Student: The target is a polymerase nucleotidyl transferase domain-containing protein.

Target sequence: MFQDFVEELKQLNLPMGEYAIFGSGPLAVRGVRESQDIDLVVKDGLWQELSQKYAPEGRRIYVGNVEIYADWSPWTDTGFLVDSAEIIEGMPYVRLEYVQEWKAYLSRDKDKADLKLIEKYLSEGGR

Starting binder: GRRRRKRREARRQVSEERRRELFADLATFVYRRLAARQGPAAVNLGEVLAEARDWLEAQLLIN

Folding the sequences together gives this model.
Amino acid sequence: MFQDFVEELKQLNLPMGEYAIFGSGPLAVRGVRESQDIDLVVKDGLWQELSQKYAPEGRRIYVGNVEIYADWSPWTDTGFLVDSAEIIEGMPYVRLEYVQEWKAYLSRDKDKADLKLIEKYLSEGGR
Amino acid sequence: GRRRRKRREARRQVSEERRRELFADLATFVYRRLAARQGPAAVNLGEVLAEARDWLEAQLLIN
Repeated sequence: MFQDFVEELKQLNLPMGEYAIFGSGPLAVRGVRESQDIDLVVKDGLWQELSQKYAPEGRRIYVGNVEIYADWSPWTDTGFLVDSAEIIEGMPYVRLEYVQEWKAYLSRDKDKADLKLIEKYLSEGGR
Repeated sequence: GRRRRKRREARRQVSEERRRELFADLATFVYRRLAARQGPAAVNLGEVLAEARDWLEAQLLIN
């Protein structure tokens, strides 16, 4: 399921260093839970390039199951999230601790559930 | 469609109280960014609120 979305993302041939997988992707790649899409945060330059090719909807671009966000967080610099991304199986992911911080702040019901799953995963030696 | 259903589900994931808190935080942040960029006198409050609503929606839609 999630690996199908990763393959879909790879077909876009986006430049490395200009984006990172965010949202539930860092959980899904670790097997913590499945995801129904793949969310990206992108640097401003890539956002401008993609906006010329695809029609943005508010602060988002949709390309199939790939959801793309720029200038996405008022609390965290998107460039920092991308530049600090870790490479897992050849793809860039936002670091798990920053996903945890975002989920703790946002505190949706699913974020609270996800935080418990992440805590269990880490307590069992996950990384 | 699927995007409309996702938006409705996302809106149901937080209490009305938490939603108002998040919106207030986002509105404050948007105001500060616009005021820094173009000066406080040039800030349009309608634009601040519209941007904050768009930011909140984006936050709630990320899976």

All structures and binding effects discussed here are computed, not measured.

What does R3S/L60N do to the starting binder?

Tutor: It is predicted to be deleterious, so the start remains our reference, the best design so far. There, R3 in helix 1 forms a salt bridge with target E57 and leans on target Y62, while L60 in helix 3 rests against target L106 and R108. Small polar replacements remove both a charge and a hydrophobic surface, but the model cannot place this design reliably, and either mutation could be responsible.

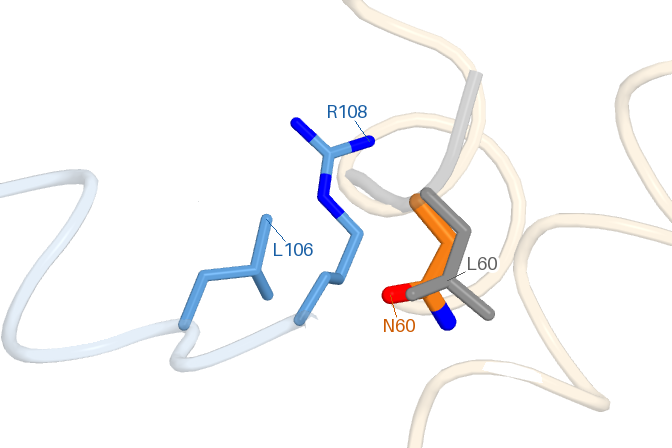
L60N beside target L106 and R108, with the old side chain gray, the new one orange and target residues blue. Only one of the repeated predictions is pictured each time, with dashes for its possible hydrogen bonds; only those that persist from model to model count as bonds in the text.

Student: What about Q13T/I62Y, in the binder's loops?

Tutor: This design is expected to be a stronger binder and becomes the reference. Tyrosine keeps isoleucine's contacts with target Y69 and W72, where an aromatic partner may fit well, but gives up target F22, D39 and W102. Binder T13 only grazes the target, while nearby binder R11 gains backbone hydrogen bonds to target D109 and K110. The credit cannot be divided between the mutations.

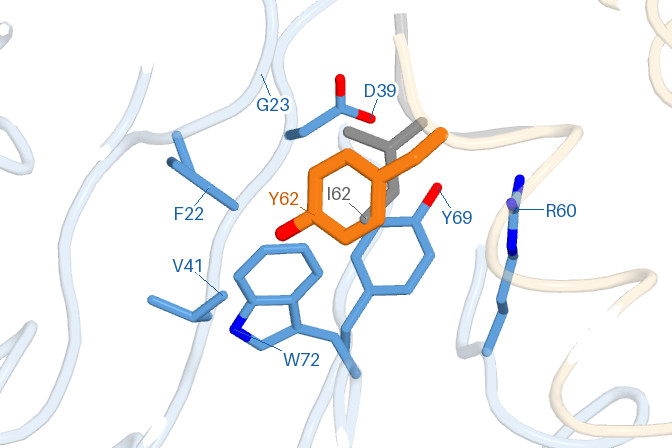
I62Y among target F22, D39, R60, Y69 and W72.

Student: How does L26V fare, in helix 2?

Tutor: By the model, it is less likely to bind. Leucine spans target P74 and W75, whereas the shorter valine reaches only W75. This hydrophobic patch may prefer leucine's shape, and valine is also generally less comfortable in a helix.

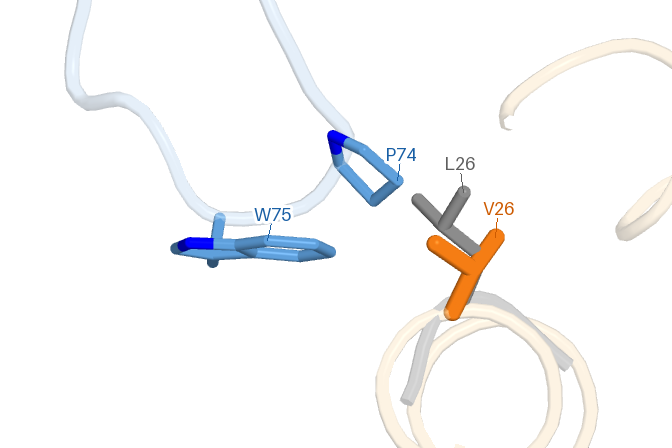
L26V next to target P74 and W75.

Student: And R2E/R11E/L60K?

Tutor: That is predicted to be strongly deleterious. In the reference, binder R2 hydrogen-bonds to target N65, binder R11 lies along target D109 and K110, and binder L60 sits against target R108. Glutamate near an aspartate and lysine near an arginine could both be repelled, though no dependable complex emerges to confirm it.

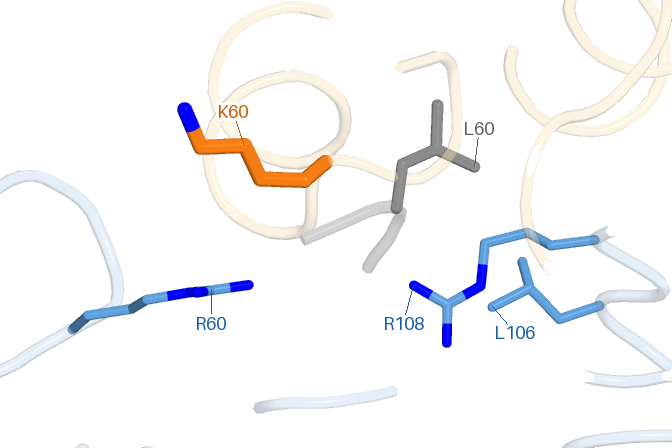
L60K laid onto the reference's pose, with target R60, L106 and R108.

Student: What happens with Q59M, in helix 3?

Tutor: A weaker binder is expected. Glutamine hydrogen-bonds to the backbone of target W72, and methionine trades that bond for contact with target W75, W102 and L106. The salt bridge from binder K6 to target D37 also disappears. The added hydrophobic contact apparently fails to repay these losses.

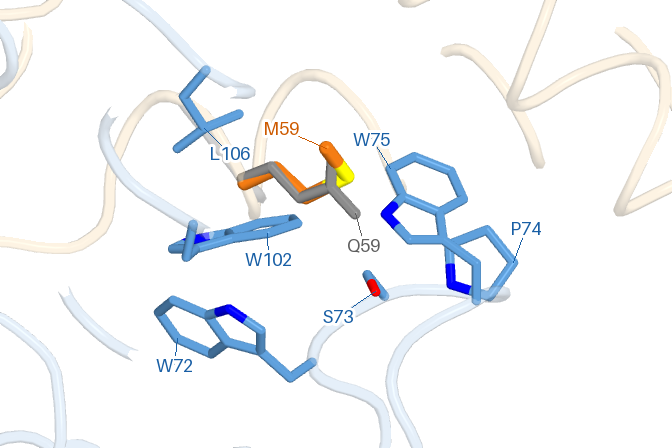
Q59M with target W72, W75, W102 and L106.

Student: What is the effect of R18P/L60P?

Tutor: The design is far less likely to bind, by the model, which finds no convincing arrangement for it. In the reference, binder R18 hydrogen-bonds to the backbone of target Y105, and the backbone of binder L60 bonds to target R108. Both positions are helical, and proline lacks the amide hydrogen a helix uses, so distortion is a plausible cause.

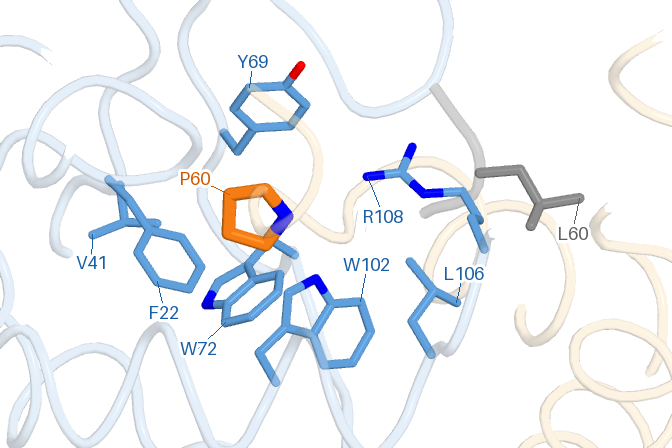
L60P laid onto the reference's pose, near target W72, W102, L106 and R108.

Student: What does Q59W do?

Tutor: It is predicted to be beneficial and joins the reference. Tryptophan keeps the hydrogen bond to the backbone of target W72 and spreads against target W72, S73, W75, W102, Y105 and L106. Its ring offers both a hydrogen-bond donor and a broad hydrophobic face, which probably suits this aromatic pocket with its exposed backbone.

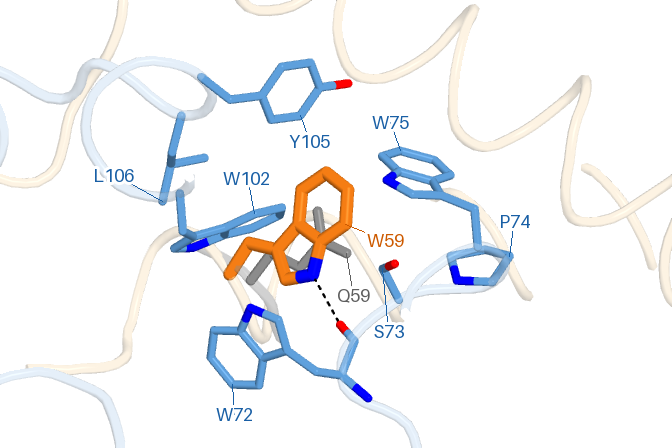
Q59W among target W72, S73, W75, W102, Y105 and L106.

Student: How about T13R/R18I?

Tutor: Expected binding is much weaker, and the binder's placement becomes uncertain. In the reference, binder T13 pairs backbone to backbone with target D109, and binder R18 both touches target Y105 and hydrogen-bonds to its backbone. Isoleucine's side chain cannot make that bond, and the new arginine may be repelled by target R108 and K110. Either could matter.

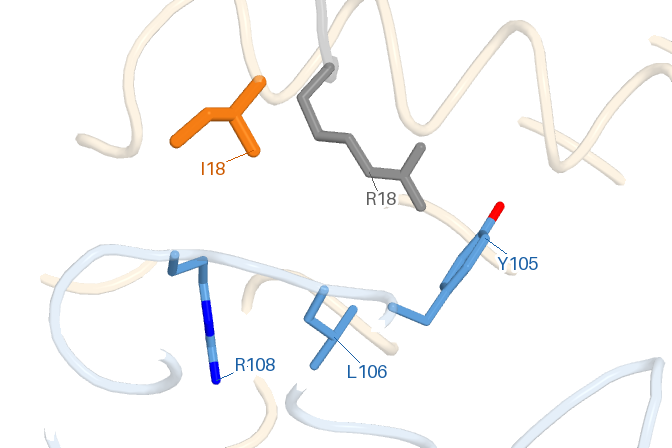
R18I beside target Y105, L106 and R108.

Student: What comes of R4Y/F29N/N63L?

Tutor: This design is more likely to bind, by the model, and all three mutations enter the reference. At the binder's C terminus, N63 makes polar contacts with target R33, D37 and K110. Leucine instead settles against target F22, G23, D39 and Y69, with a backbone hydrogen bond to that tyrosine. Binder position 29 keeps target W75 but loses P74, and binder position 4 has no lasting contact before or after. Binder D54 also gains a salt bridge to target R59. The leucine is a tempting explanation, but it is not tested alone.

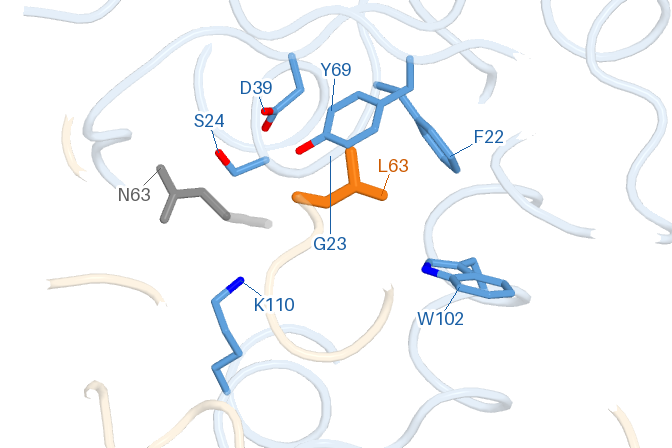
N63L with target F22, G23, D39, Y69 and K110.

Student: And L26V/N29F/W59M?

Tutor: The combination is predicted to be neutral, so the reference stands. Methionine touches only target S73, losing tryptophan's hydrogen bond and the rest of its pocket. Binder V26 and F29 both meet target P74 rather than W75. New contacts elsewhere, such as binder L60 with target L106, may compensate, but the contacts do not really explain why so much loss is tolerated.

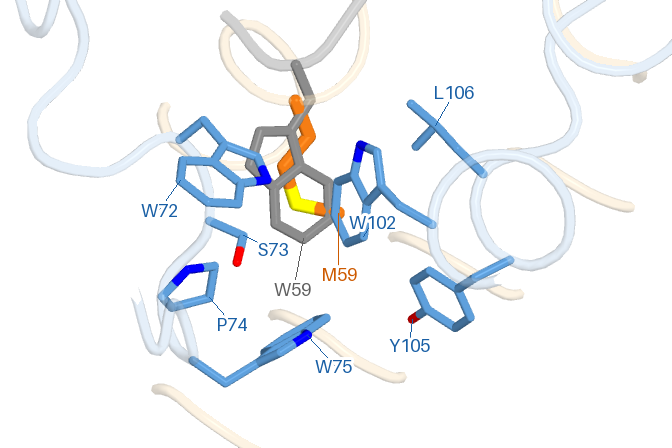
W59M among target W72, S73, W75, W102, Y105 and L106.

Student: What about just L26V/N29F?

Tutor: That gives a weaker predicted binder. Valine only brushes target W75, phenylalanine moves to target P74, and the salt bridge from binder D54 to target R59 is lost. This design differs from the previous one only in keeping binder W59, so tryptophan's advantage over methionine seems to depend on the surrounding residues.

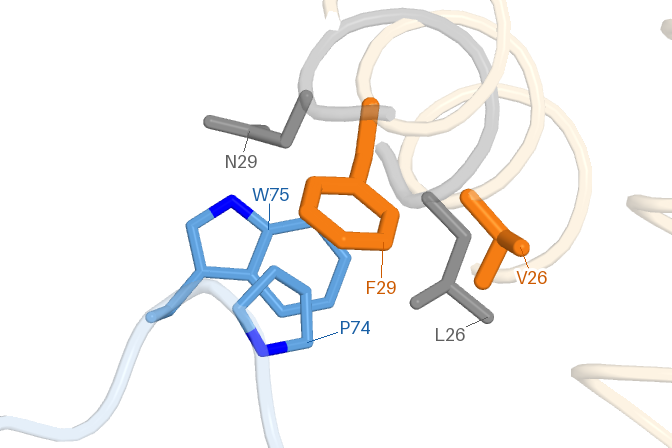
N29F and L26V beside target P74 and W75.

Student: How does G1Y/E51D/Y62N compare with the reference?

Tutor: It is less likely to bind, by the model. Binder position 1 makes no stable contact either way, and binder D51 gains a salt bridge to target R59. Binder N62 hydrogen-bonds to target R60 and Y69 but loses tyrosine's contact with target W72, while binder L63 loses its backbone bond to target Y69. The new polar contacts may be worth less than aromatic packing, although the mutations are not separated.

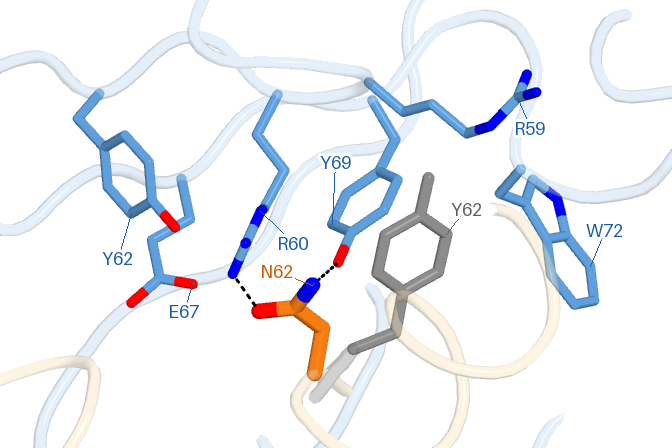
Binder Y62N with target R59, R60, Y69 and W72.

Student: What does R12K/W59E do?

Tutor: It is predicted to be strongly deleterious, with no trustworthy bound structure. R12K preserves a positive charge in the loop near target R108 and K110. W59E is the likelier cause, since it replaces a large ring with a charge that would be costly to bury among target W75, W102 and L106.

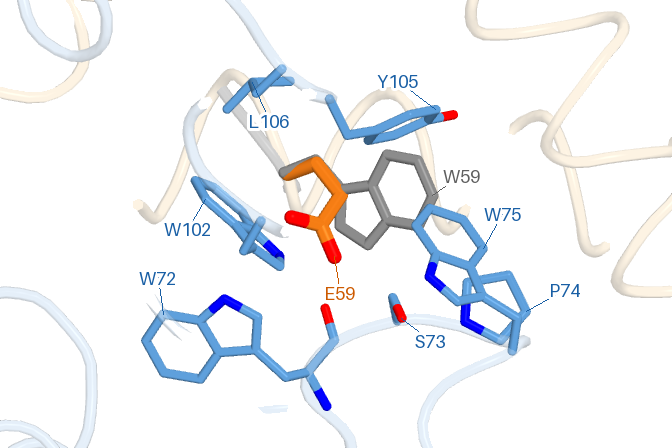
W59E among target W72, W75, W102, Y105 and L106.

Student: And W55E/L61F/L63H?

Tutor: A much weaker binder is expected. Binder W55, in helix 3, covers target R59 and the stretch from D71 to P74, of which glutamate retains only R59. Histidine leaves leucine's site at target F22 and Y69 for target D37 and K110, while binder position 61 stays marginal. The whole binder shifts, and helix 2 loses contacts with target P74 and W75, perhaps because two hydrophobic anchors go at once.

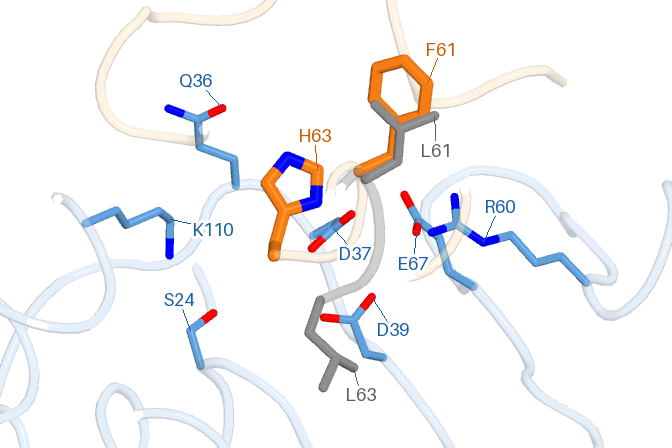
L63H and L61F with target D37, D39, R60 and K110.

Student: What happens with R33Y, in helix 2?

Tutor: The mutation is predicted to be deleterious. Arginine forms a salt bridge with target D71 and lies against target P74, whereas tyrosine finds no steady partner. Binder L63 also loses several contacts, suggesting that the charge pair helps seat the binder beyond its own site.

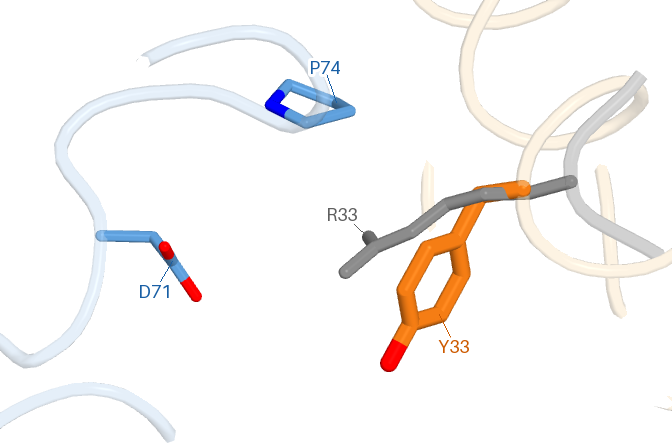
R33Y beside target D71 and P74.

Student: How does K6Q/R11E/N29E fare?

Tutor: By the model, it is less likely to bind. Glutamine loses the salt bridges that binder K6 makes with target D37 and E67. Binder E11 keeps its backbone bond to target K110 but not D109, and binder E29 touches target P74 instead of W75. Removing positive charge near acidic target residues is a reasonable explanation, though no mutation is isolated.

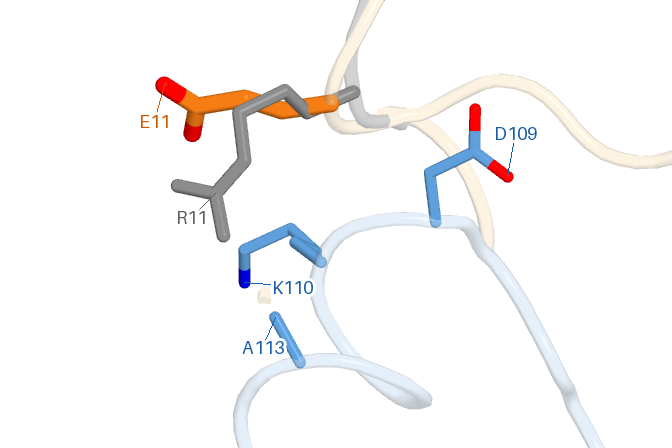
R11E near target D109, K110 and A113.

Student: What does L26V do alone in the current reference?

Tutor: It is again expected to weaken binding. Valine still touches both target P74 and W75 here, so local contacts do not explain the result. Salt bridges to target E57 and R59 are lost, as is the contact of binder Y62 with target Y69. A subtle change in helix shape or seating could account for both designs with L26V alone.

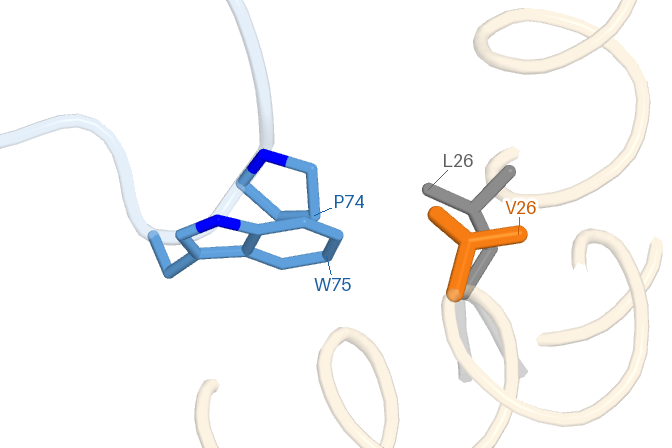
L26V with target P74 and W75.

Student: Which design is best overall, and what does this target want from a binder?

Tutor: The best carries R4Y/Q13T/F29N/Q59W/I62Y/N63L. By the model, it is far more likely to bind than the start, and its interface is confidently predicted.

Final binder: GRRYRKRREARRTVSEERRRELFADLATNVYRRLAARQGPAAVNLGEVLAEARDWLEAWLLYL

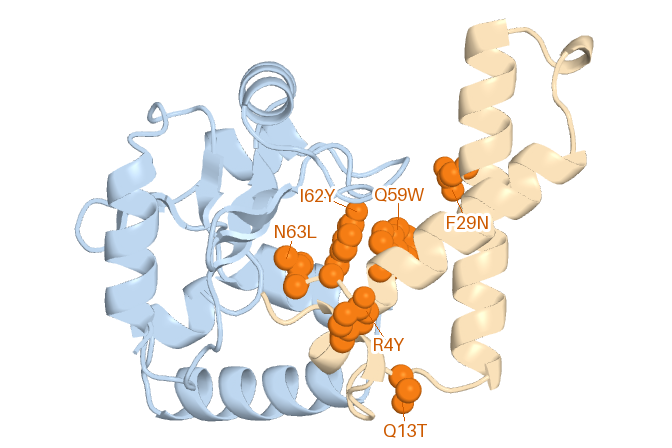
The final complex, with the target pale blue, the binder pale orange and side chains that differ from the start as orange spheres.

Tutor: The predictions favor large hydrophobic side chains around the target loop from W72 to W75. Binder L26 and W55 cover that loop, and binder W59 combines a hydrogen bond to its backbone with packing toward target W102 and L106, although methionine is tolerated there in one background. At the binder's tail, they favor an aromatic residue at 62 against target Y69 and W72, and leucine at 63 against target F22 and Y69, with the caution that this evidence comes from combined mutations.

Around that core, they favor positive side chains at binder 3, 6 and 33, facing target E57, the D37 and E67 pair, and D71 respectively. They also favor keeping binder R18 bonded to target Y105, binder L60 against target R108, and the backbone of binder 11 and 13 paired with target D109 and K110. They argue against valine at binder 26 and tyrosine at 33 and, less directly, against acidic residues at 11, 55 or 59, polar replacements at 60, and prolines in the contacting helices.